User: What chemical problem does this site pose? The target is a DUF2241 domain-containing protein from Spirochaetota.

Target sequence: MDPASGETDLTILLANLEPVLSARRYVFHLGGEDLWGPQPPVPWATICEEEGTTYILDTDQADSIGLAYRDQWARITLHIHSSLHAVGLTAAVSGVLATNGISANMVAGYFHDHLFIPFAHAARALGLLKQLGECTNTGREDSNHG

Starting antibody Fv: VH: QVQLQQSDAELVKPGASVKISCKASGYPVTYDMRHWAKQKPEQGLEWIGYILYFLGAAKYNEKFKGKATLTADKSSSTAYMQLNSLTSEDSAVYFCKRDSLDHWGQGTTLTVSS VL: DIQMTQSPASLSVSVGETVTITCRASENIDLELAWYQQKQGKSPQLLVYAADTLEDGVPSRFSGSGSGTQYSLKINSLQSEDFGSYYCQHYNHTVSTFGGGTRLEIK

A model of the two together, with the target as the first chain:
Amino acid sequence: MDPASGETDLTILLANLEPVLSARRYVFHLGGEDLWGPQPPVPWATICEEEGTTYILDTDQADSIGLAYRDQWARITLHIHSSLHAVGLTAAVSGVLATNGISANMVAGYFHDHLFIPFAHAARALGLLKQLGECTNTGREDSNHG
Amino acid sequence: QVQLQQSDAELVKPGASVKISCKASGYPVTYDMRHWAKQKPEQGLEWIGYILYFLGAAKYNEKFKGKATLTADKSSSTAYMQLNSLTSEDSAVYFCKRDSLDHWGQGTTLTVSS
Amino acid sequence: DIQMTQSPASLSVSVGETVTITCRASENIDLELAWYQQKQGKSPQLLVYAADTLEDGVPSRFSGSGSGTQYSLKINSLQSEDFGSYYCQHYNHTVSTFGGGTRLEIK
Repeated sequence: MDPASGETDLTILLANLEPVLSARRYVFHLGGEDLWGPQPPVPWATICEEEGTTYILDTDQADSIGLAYRDQWARITLHIHSSLHAVGLTAAVSGVLATNGISANMVAGYFHDHLFIPFAHAARALGLLKQLGECTNTGREDSNHG
Repeated sequence: QVQLQQSDAELVKPGASVKISCKASGYPVTYDMRHWAKQKPEQGLEWIGYILYFLGAAKYNEKFKGKATLTADKSSSTAYMQLNSLTSEDSAVYFCKRDSLDHWGQGTTLTVSS
Repeated sequence: DIQMTQSPASLSVSVGETVTITCRASENIDLELAWYQQKQGKSPQLLVYAADTLEDGVPSRFSGSGSGTQYSLKINSLQSEDFGSYYCQHYNHTVSTFGGGTRLEIK
């Protein structure tokens, strides 16, 4: 196992992070038996927990079925092309956001990781992730291709 | 309490190099980004660049590439900026800051004089 | 590369007056704008972030506004402690820039 190869892999993953902010707003909702009616919306995600089912809905969906919500969340998708090299990636992304006082809820999809960020912090979170990608790309640009 | 403590003022001759330090306390620095800025007397602020502690990776304003070199030491929670080939145009107050906007170092005055 | 144009460069006013300082970005910066006050010989102090959010402990006579490329800092009923320099900053991007500054002086 080559330590230089592992660090290079993380740097490549971070440089290709490609964070993209969704135009939609989301809510986390604990499902009840009677909330959905005969034609329920298709949630962005459904997470079955022992205490009940968590639904992640966009605000249009939540409004259409009359759900009350207080908190709104933005979604940032990491468009990284290699999920096989996720070692250290989650720690770096979460660590940067946490160091800056930004709450994030990560949901791993088959293809991509998604971050749910308080809506008020969405632009700052996106900027931090872009900065993370930029410095890992630029800081190695001039010397490492020999 | 988050604090950024910078090294003392420097008086140096043209052509020399100087290394300014910025020590962080009150929080873990591993995933922190340390920014640096320059302020010449009677002029505005210029952003120099930032560095990530955990990878030592830095991004520079193009104006400062070759002039400034950013490094960081996680174990001492200290970031450094080296300025090379000093001229009178480098005489300024230099600040470090957190990415959080609300925490600045006290500034380090650099005077380049023959 | 985002350019920040701040105006006016200086302003001579009396205690009790209301002033407005503006920053124009060369492209949309999506509210990623901060305002700082700097007293002579001191480091900048944050007043406003996210274009309109007042930092804790900052007097309510300060307010920020704007969107897109146009942003303003307003100071109602100036106090003697408000004289000094003011800067805007576009932040959270790979090239961060400051406005040229506004020196606020006693008339």

Model: The site is largely helical and mixes small or nonpolar residues, such as Ala92, Gly95 and Val96, with polar and charged ones, such as Arg124, Gln131 and Glu134. A binder has to cover the first kind while giving partners to any polar groups it buries. All structures and outcomes here are unverified model predictions, not measurements.

Numbering is sequential along each chain. Binder residues are marked VH or VL, and the rest are the target's.

User: The first round changes VH serine 100 to tyrosine. What happens?

Model: The edit is predicted to be tolerated, with no clear gain. The serine only grazes Asn100 and Arg124, whereas tyrosine hydrogen-bonds to the backbone of Ala123 and Arg124 and rests against Arg124 and Gly127. Why this brings no benefit is unclear. The starting design remains the baseline, the best so far.

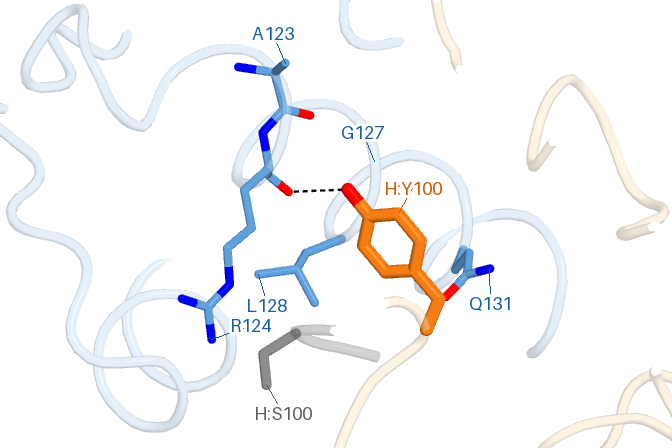
VH serine 100 to tyrosine near Ala123, Arg124 and Gly127, with the old side chain overlaid in gray, the new one orange and target residues blue. Only one of the repeated predictions is pictured each time, with dashes for its possible hydrogen bonds; the discussion ignores those that don't recur across predictions.

User: What about VH tyrosine 31 to phenylalanine with VH phenylalanine 54 to arginine?

Model: Predicted binding is far weaker, so both are dropped. In the baseline, VH Tyr31 covers Ala91, Ala92, Gly95 and Val96, and VH Phe54 meets Ala92. The variant cannot be placed reliably. A charge may suit this nonpolar patch poorly, but the round doesn't separate the edits.

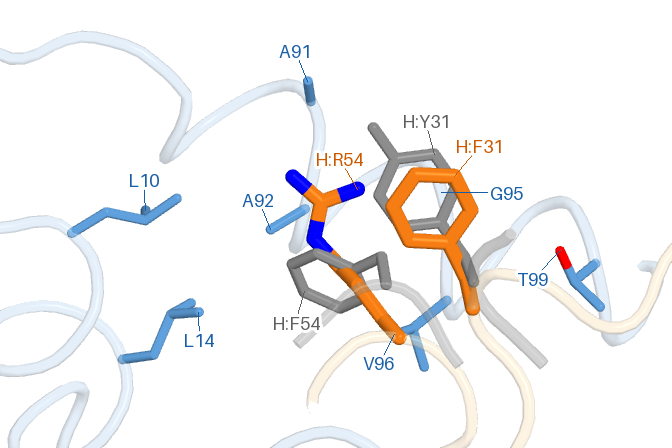
VH tyrosine 31 to phenylalanine and phenylalanine 54 to arginine, near Ala91, Ala92 and Val96.

User: And VH tyrosine 31 to serine, leucine 55 to lysine and aspartate 99 to threonine?

Model: Computed binding goes down sharply, leaving the pose uncertain and the baseline unchanged. Serine is probably too small to replace the ring, and threonine may miss the hydrogen bond from VH Asp99 to Gln131. VH Leu55 only skims Glu7, Thr11, Leu14 and Thr136. Any of the edits could contribute.

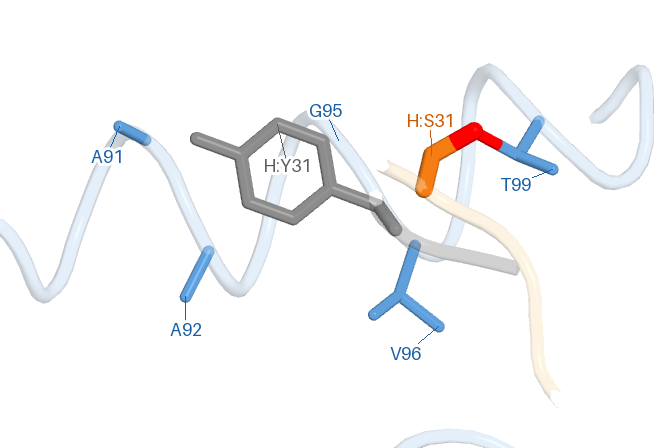
VH tyrosine 31 to serine, laid onto the baseline pose near Ala92, Gly95 and Val96.

User: How does VH tyrosine 50 to lysine fare alone?

Model: It is predicted to be severely damaging and is not kept. The tyrosine lies against Gln131 and Cys135 and hydrogen-bonds to the Gln131 backbone. With lysine, no dependable pose emerges. A flexible, charged chain presumably cannot replace a flat ring that holds a hydroxyl in position.

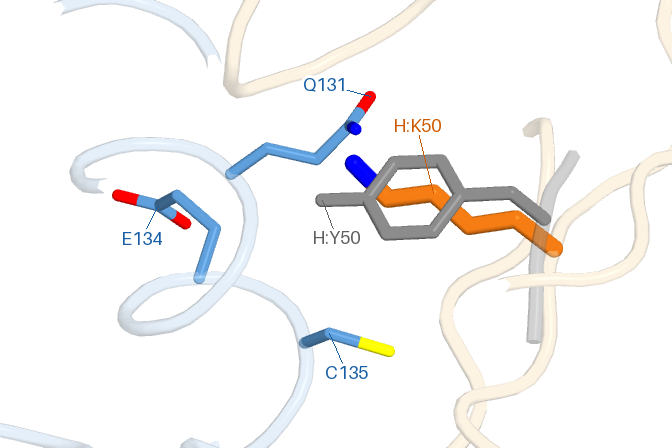
VH tyrosine 50 to lysine beside Gln131, Glu134 and Cys135.

User: Next is VH phenylalanine 54 to leucine.

Model: Predicted binding is stronger, making this the new baseline. The phenylalanine presses on Ala92, while leucine only brushes Ala92 and Leu10, and VH Met33 loses contact with Val96 and Leu132. A smaller nonpolar group may fit more easily, though the contacts don't explain the gain.

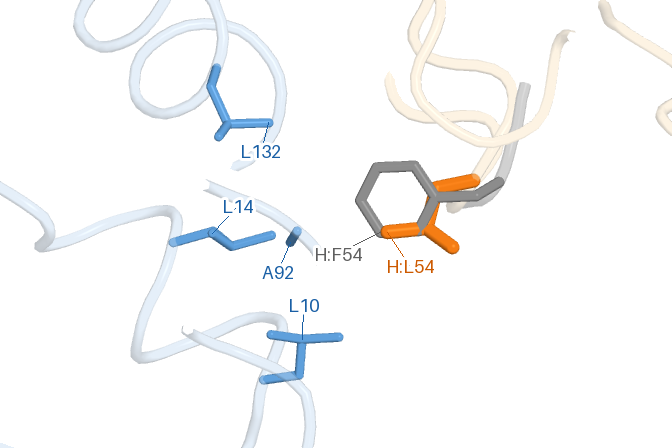
VH phenylalanine 54 to leucine near Leu10 and Ala92.

User: What of VH tyrosine 50 to phenylalanine with VL asparagine 92 to serine?

Model: Computed binding goes down steeply, and neither is retained. The ring still meets Gln131 and Cys135 but has no hydroxyl to bond with the backbone. VL Ser92 gives up the asparagine's contact with Gly127 and barely reaches Gln131, which also loses a hydrogen bond from VH His35. VH Met33 regains its contacts and VL His93 meets Lys130, but these apparently cannot offset the losses.

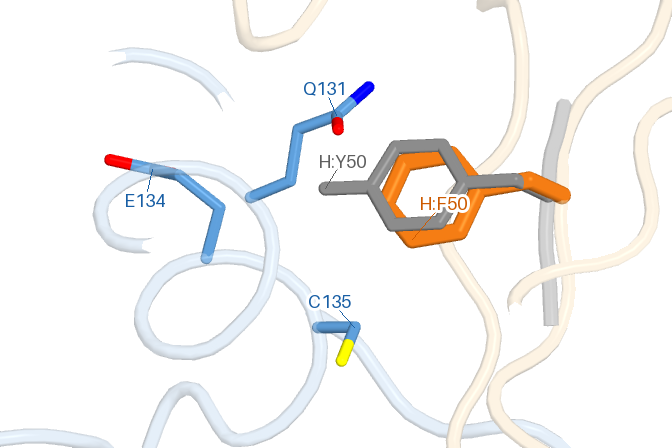
VH tyrosine 50 to phenylalanine beside Gln131 and Cys135.

User: Suppose we change VH glycine 56 to asparagine and aspartate 99 to glutamate?

Model: The pair is predicted to be advantageous, and both join the baseline. In the preceding baseline, VH Asp99 forms a salt bridge with Arg124 and touches Leu128. The longer glutamate keeps Leu128 and, in place of the bridge, reaches Asn100 and hydrogen-bonds to Gln131. VH position 56 has no steady contact either way, so added reach is a plausible explanation, though an indirect effect of the asparagine remains possible.

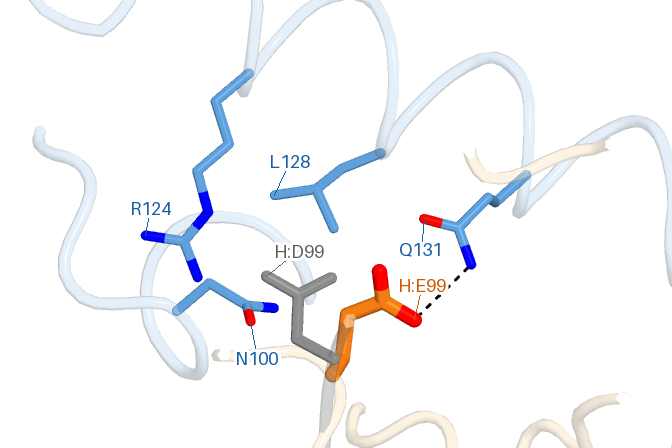
VH aspartate 99 to glutamate among Asn100, Arg124, Leu128 and Gln131.

User: Then come VH serine 100 to lysine, VL histidine 93 to aspartate and VL serine 96 to histidine.

Model: Computed binding goes up, and all three carry forward. VH Lys100 keeps the serine's backbone hydrogen bond to Asn100 and also leans against that residue. VL His96 hydrogen-bonds to Gln131, where serine had no steady contact, while VL position 93 stays peripheral. VH Glu99 now also rests on Arg124, and VL Thr94 on Gln131. A snugger polar network may be responsible, but no single edit can take credit.

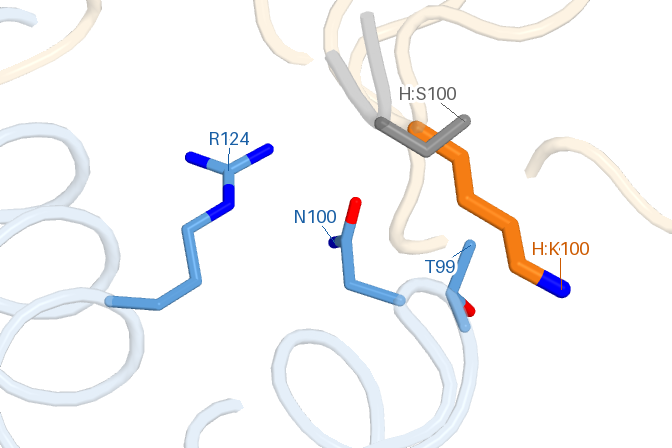
VH serine 100 to lysine near Thr99, Asn100 and Arg124.

User: How about VH methionine 33 to valine, alanine 57 to phenylalanine and glutamate 99 to threonine?

Model: Predicted binding is much weaker, with no trustworthy pose, so the baseline stands. Valine may fall short of Val96, Gln131 and Leu132, which the methionine touches. Phenylalanine may crowd Cys135 and Thr136, where the alanine sits. Threonine lacks the charge and reach that let this baseline's glutamate both bridge to Arg124 and bond to Gln131.

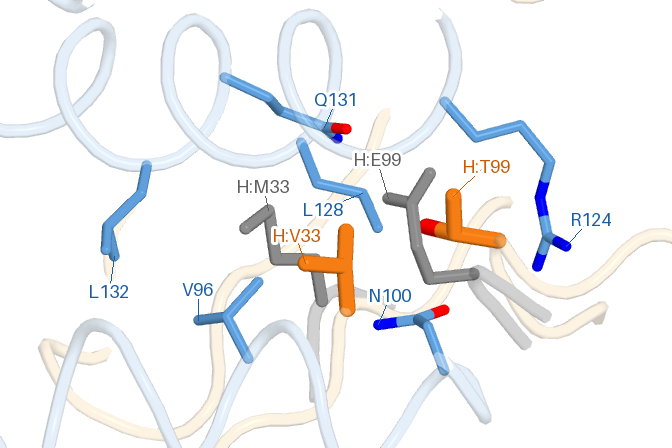
VH glutamate 99 to threonine and methionine 33 to valine, near Val96, Arg124, Gln131 and Leu132.

User: What follows from VH tyrosine 31 to tryptophan, VL aspartate 93 to tyrosine and VL threonine 94 to aspartate?

Model: Together they are predicted to be highly damaging and are set aside. Tryptophan covers the same patch and adds a hydrogen bond to the Ala91 backbone, and VL Tyr93 settles against Lys130. However, VL Asp94 puts a negative charge near Glu134, where threonine nestled against Lys130, Gln131 and Glu134. The bond from VL His96 to Gln131 and the contact of VH Ala57 with Thr136 also vanish. Repulsion is a likely contributor.

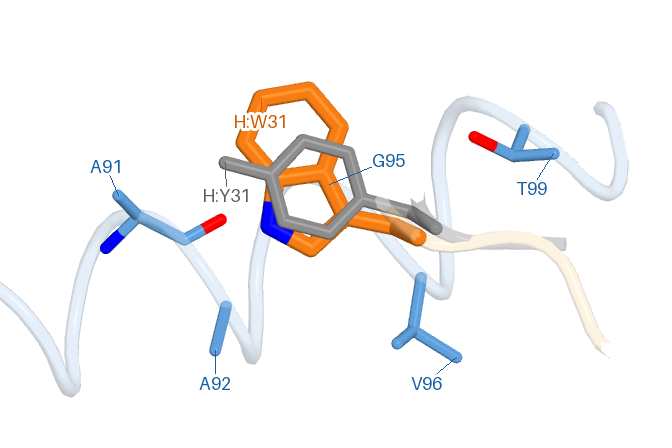
VH tyrosine 31 to tryptophan near Ala91, Ala92, Gly95 and Val96.

User: And VH lysine 59 to glycine, VL glutamate 32 to leucine and VL tyrosine 91 to arginine?

Model: Computed binding goes down a long way, the placement becomes unreliable, and none is kept. Glycine removes the lysine's salt bridge with Glu134. Leucine cannot make the glutamate's hydrogen bond to the Arg124 backbone, and arginine could bring like charge to Arg124, which the tyrosine flanks. Their separate costs are unknown.

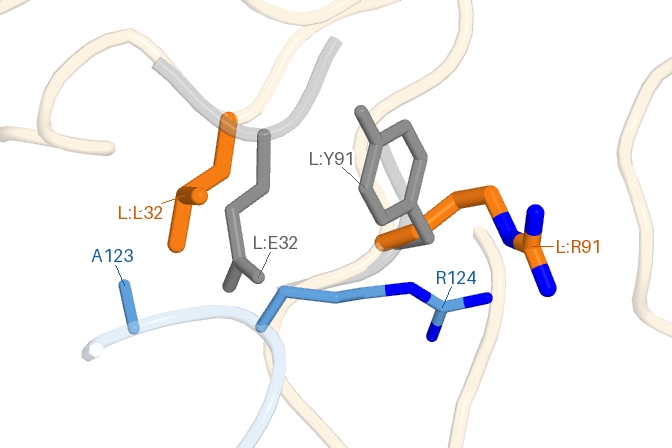
VL glutamate 32 to leucine and tyrosine 91 to arginine, laid onto the baseline pose near Ala123 and Arg124.

User: What about VH tyrosine 31 to glycine, VH tyrosine 50 to lysine and VL glutamate 32 to leucine?

Model: Predicted binding is far weaker, with no credible pose, and the baseline holds. The lysine was already costly alone. Stripping the ring from the Ala91 to Val96 patch and removing the bond to Arg124 may add to the harm.

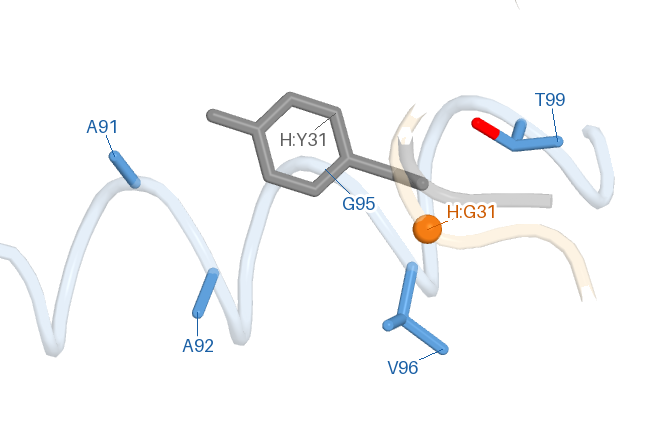
VH tyrosine 31 to glycine near Ala92, Gly95 and Val96.

User: How do VH tyrosine 50 to phenylalanine and leucine 55 to threonine fare?

Model: They are predicted to be damaging and are discarded. VH Thr55 meets Leu10, whereas leucine only skimmed the surface, and VH Leu54 and VH Ala57 gain contacts. Yet the ring again lacks its bond to the Gln131 backbone. Both variants with this phenylalanine do worse, suggesting that the hydroxyl matters, though neither isolates it.

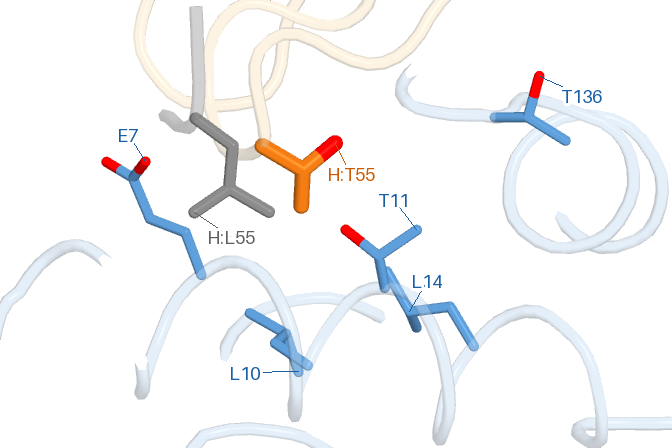
VH leucine 55 to threonine near Leu10, Thr11 and Leu14.

User: And VH tyrosine 31 to leucine with VL glutamate 32 to methionine?

Model: Computed binding goes down, so neither stays. Leucine touches Ala92, Gly95 and Val96 but misses Ala91. Methionine still lies along Ala123 and Arg124 but loses the backbone hydrogen bond, and VH Met33 slips off Val96 and Leu132. Thinner coverage, the missing bond or both could be responsible.

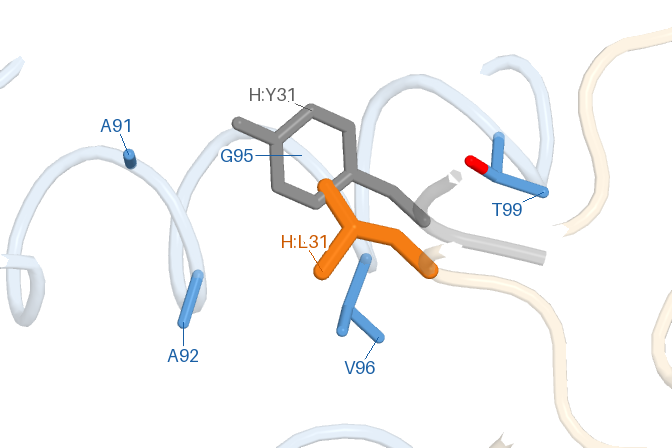
VH tyrosine 31 to leucine near Ala91, Ala92 and Val96.

User: What does VH tyrosine 31 to phenylalanine do alone?

Model: It is predicted to be tolerated, with binding about level, so the baseline keeps tyrosine. Phenylalanine also covers Ala91, Ala92, Gly95 and Val96, suggesting that the ring matters more than the hydroxyl here. That points to VH Arg54 as the trouble in round two, although the baseline differed then.

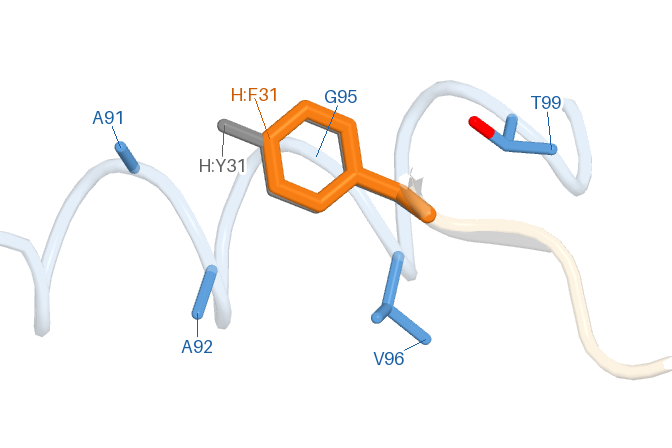
VH tyrosine 31 to phenylalanine near Ala91, Ala92, Gly95 and Val96.

User: Which design is best overall?

Model: The one from round eight, with VH Leu54, Asn56, Glu99 and Lys100, and VL Asp93 and His96. Its interface is confidently modelled, and its predicted binding is far stronger than the start's.

Final sequence: VH: QVQLQQSDAELVKPGASVKISCKASGYPVTYDMRHWAKQKPEQGLEWIGYILYLLNAAKYNEKFKGKATLTADKSSSTAYMQLNSLTSEDSAVYFCKREKLDHWGQGTTLTVSS VL: DIQMTQSPASLSVSVGETVTITCRASENIDLELAWYQQKQGKSPQLLVYAADTLEDGVPSRFSGSGSGTQYSLKINSLQSEDFGSYYCQHYNDTVHTFGGGTRLEIK

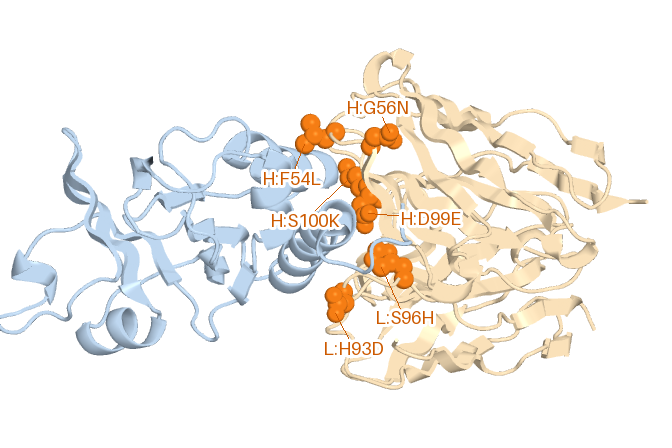
The final complex, with the target pale blue, the binder pale orange and side chains that differ from the start as orange spheres.

User: So what does this target want from a binder?

Model: The predictions favor an aromatic ring at VH 31 over the small residues from Ala91 to Val96, methionine at VH 33 against Val96 and Leu132, and leucine over phenylalanine at VH 54. Gln131 appears to be the polar hub, taking hydrogen bonds from VH Tyr50, VH Glu99 and VL His96. Arg124 is held by VH Glu99, VL Glu32 and VL Tyr91, while VH Lys59 pairs with Glu134 and VH Lys100 meets Asn100.

The clearest thing to avoid is lysine in place of VH Tyr50. Combined edits also argue, less directly, against losing that tyrosine's hydroxyl, shrinking VH 31, putting arginine at VH 54, removing the acids near Arg124, or placing an acid at VL 94 beside Glu134.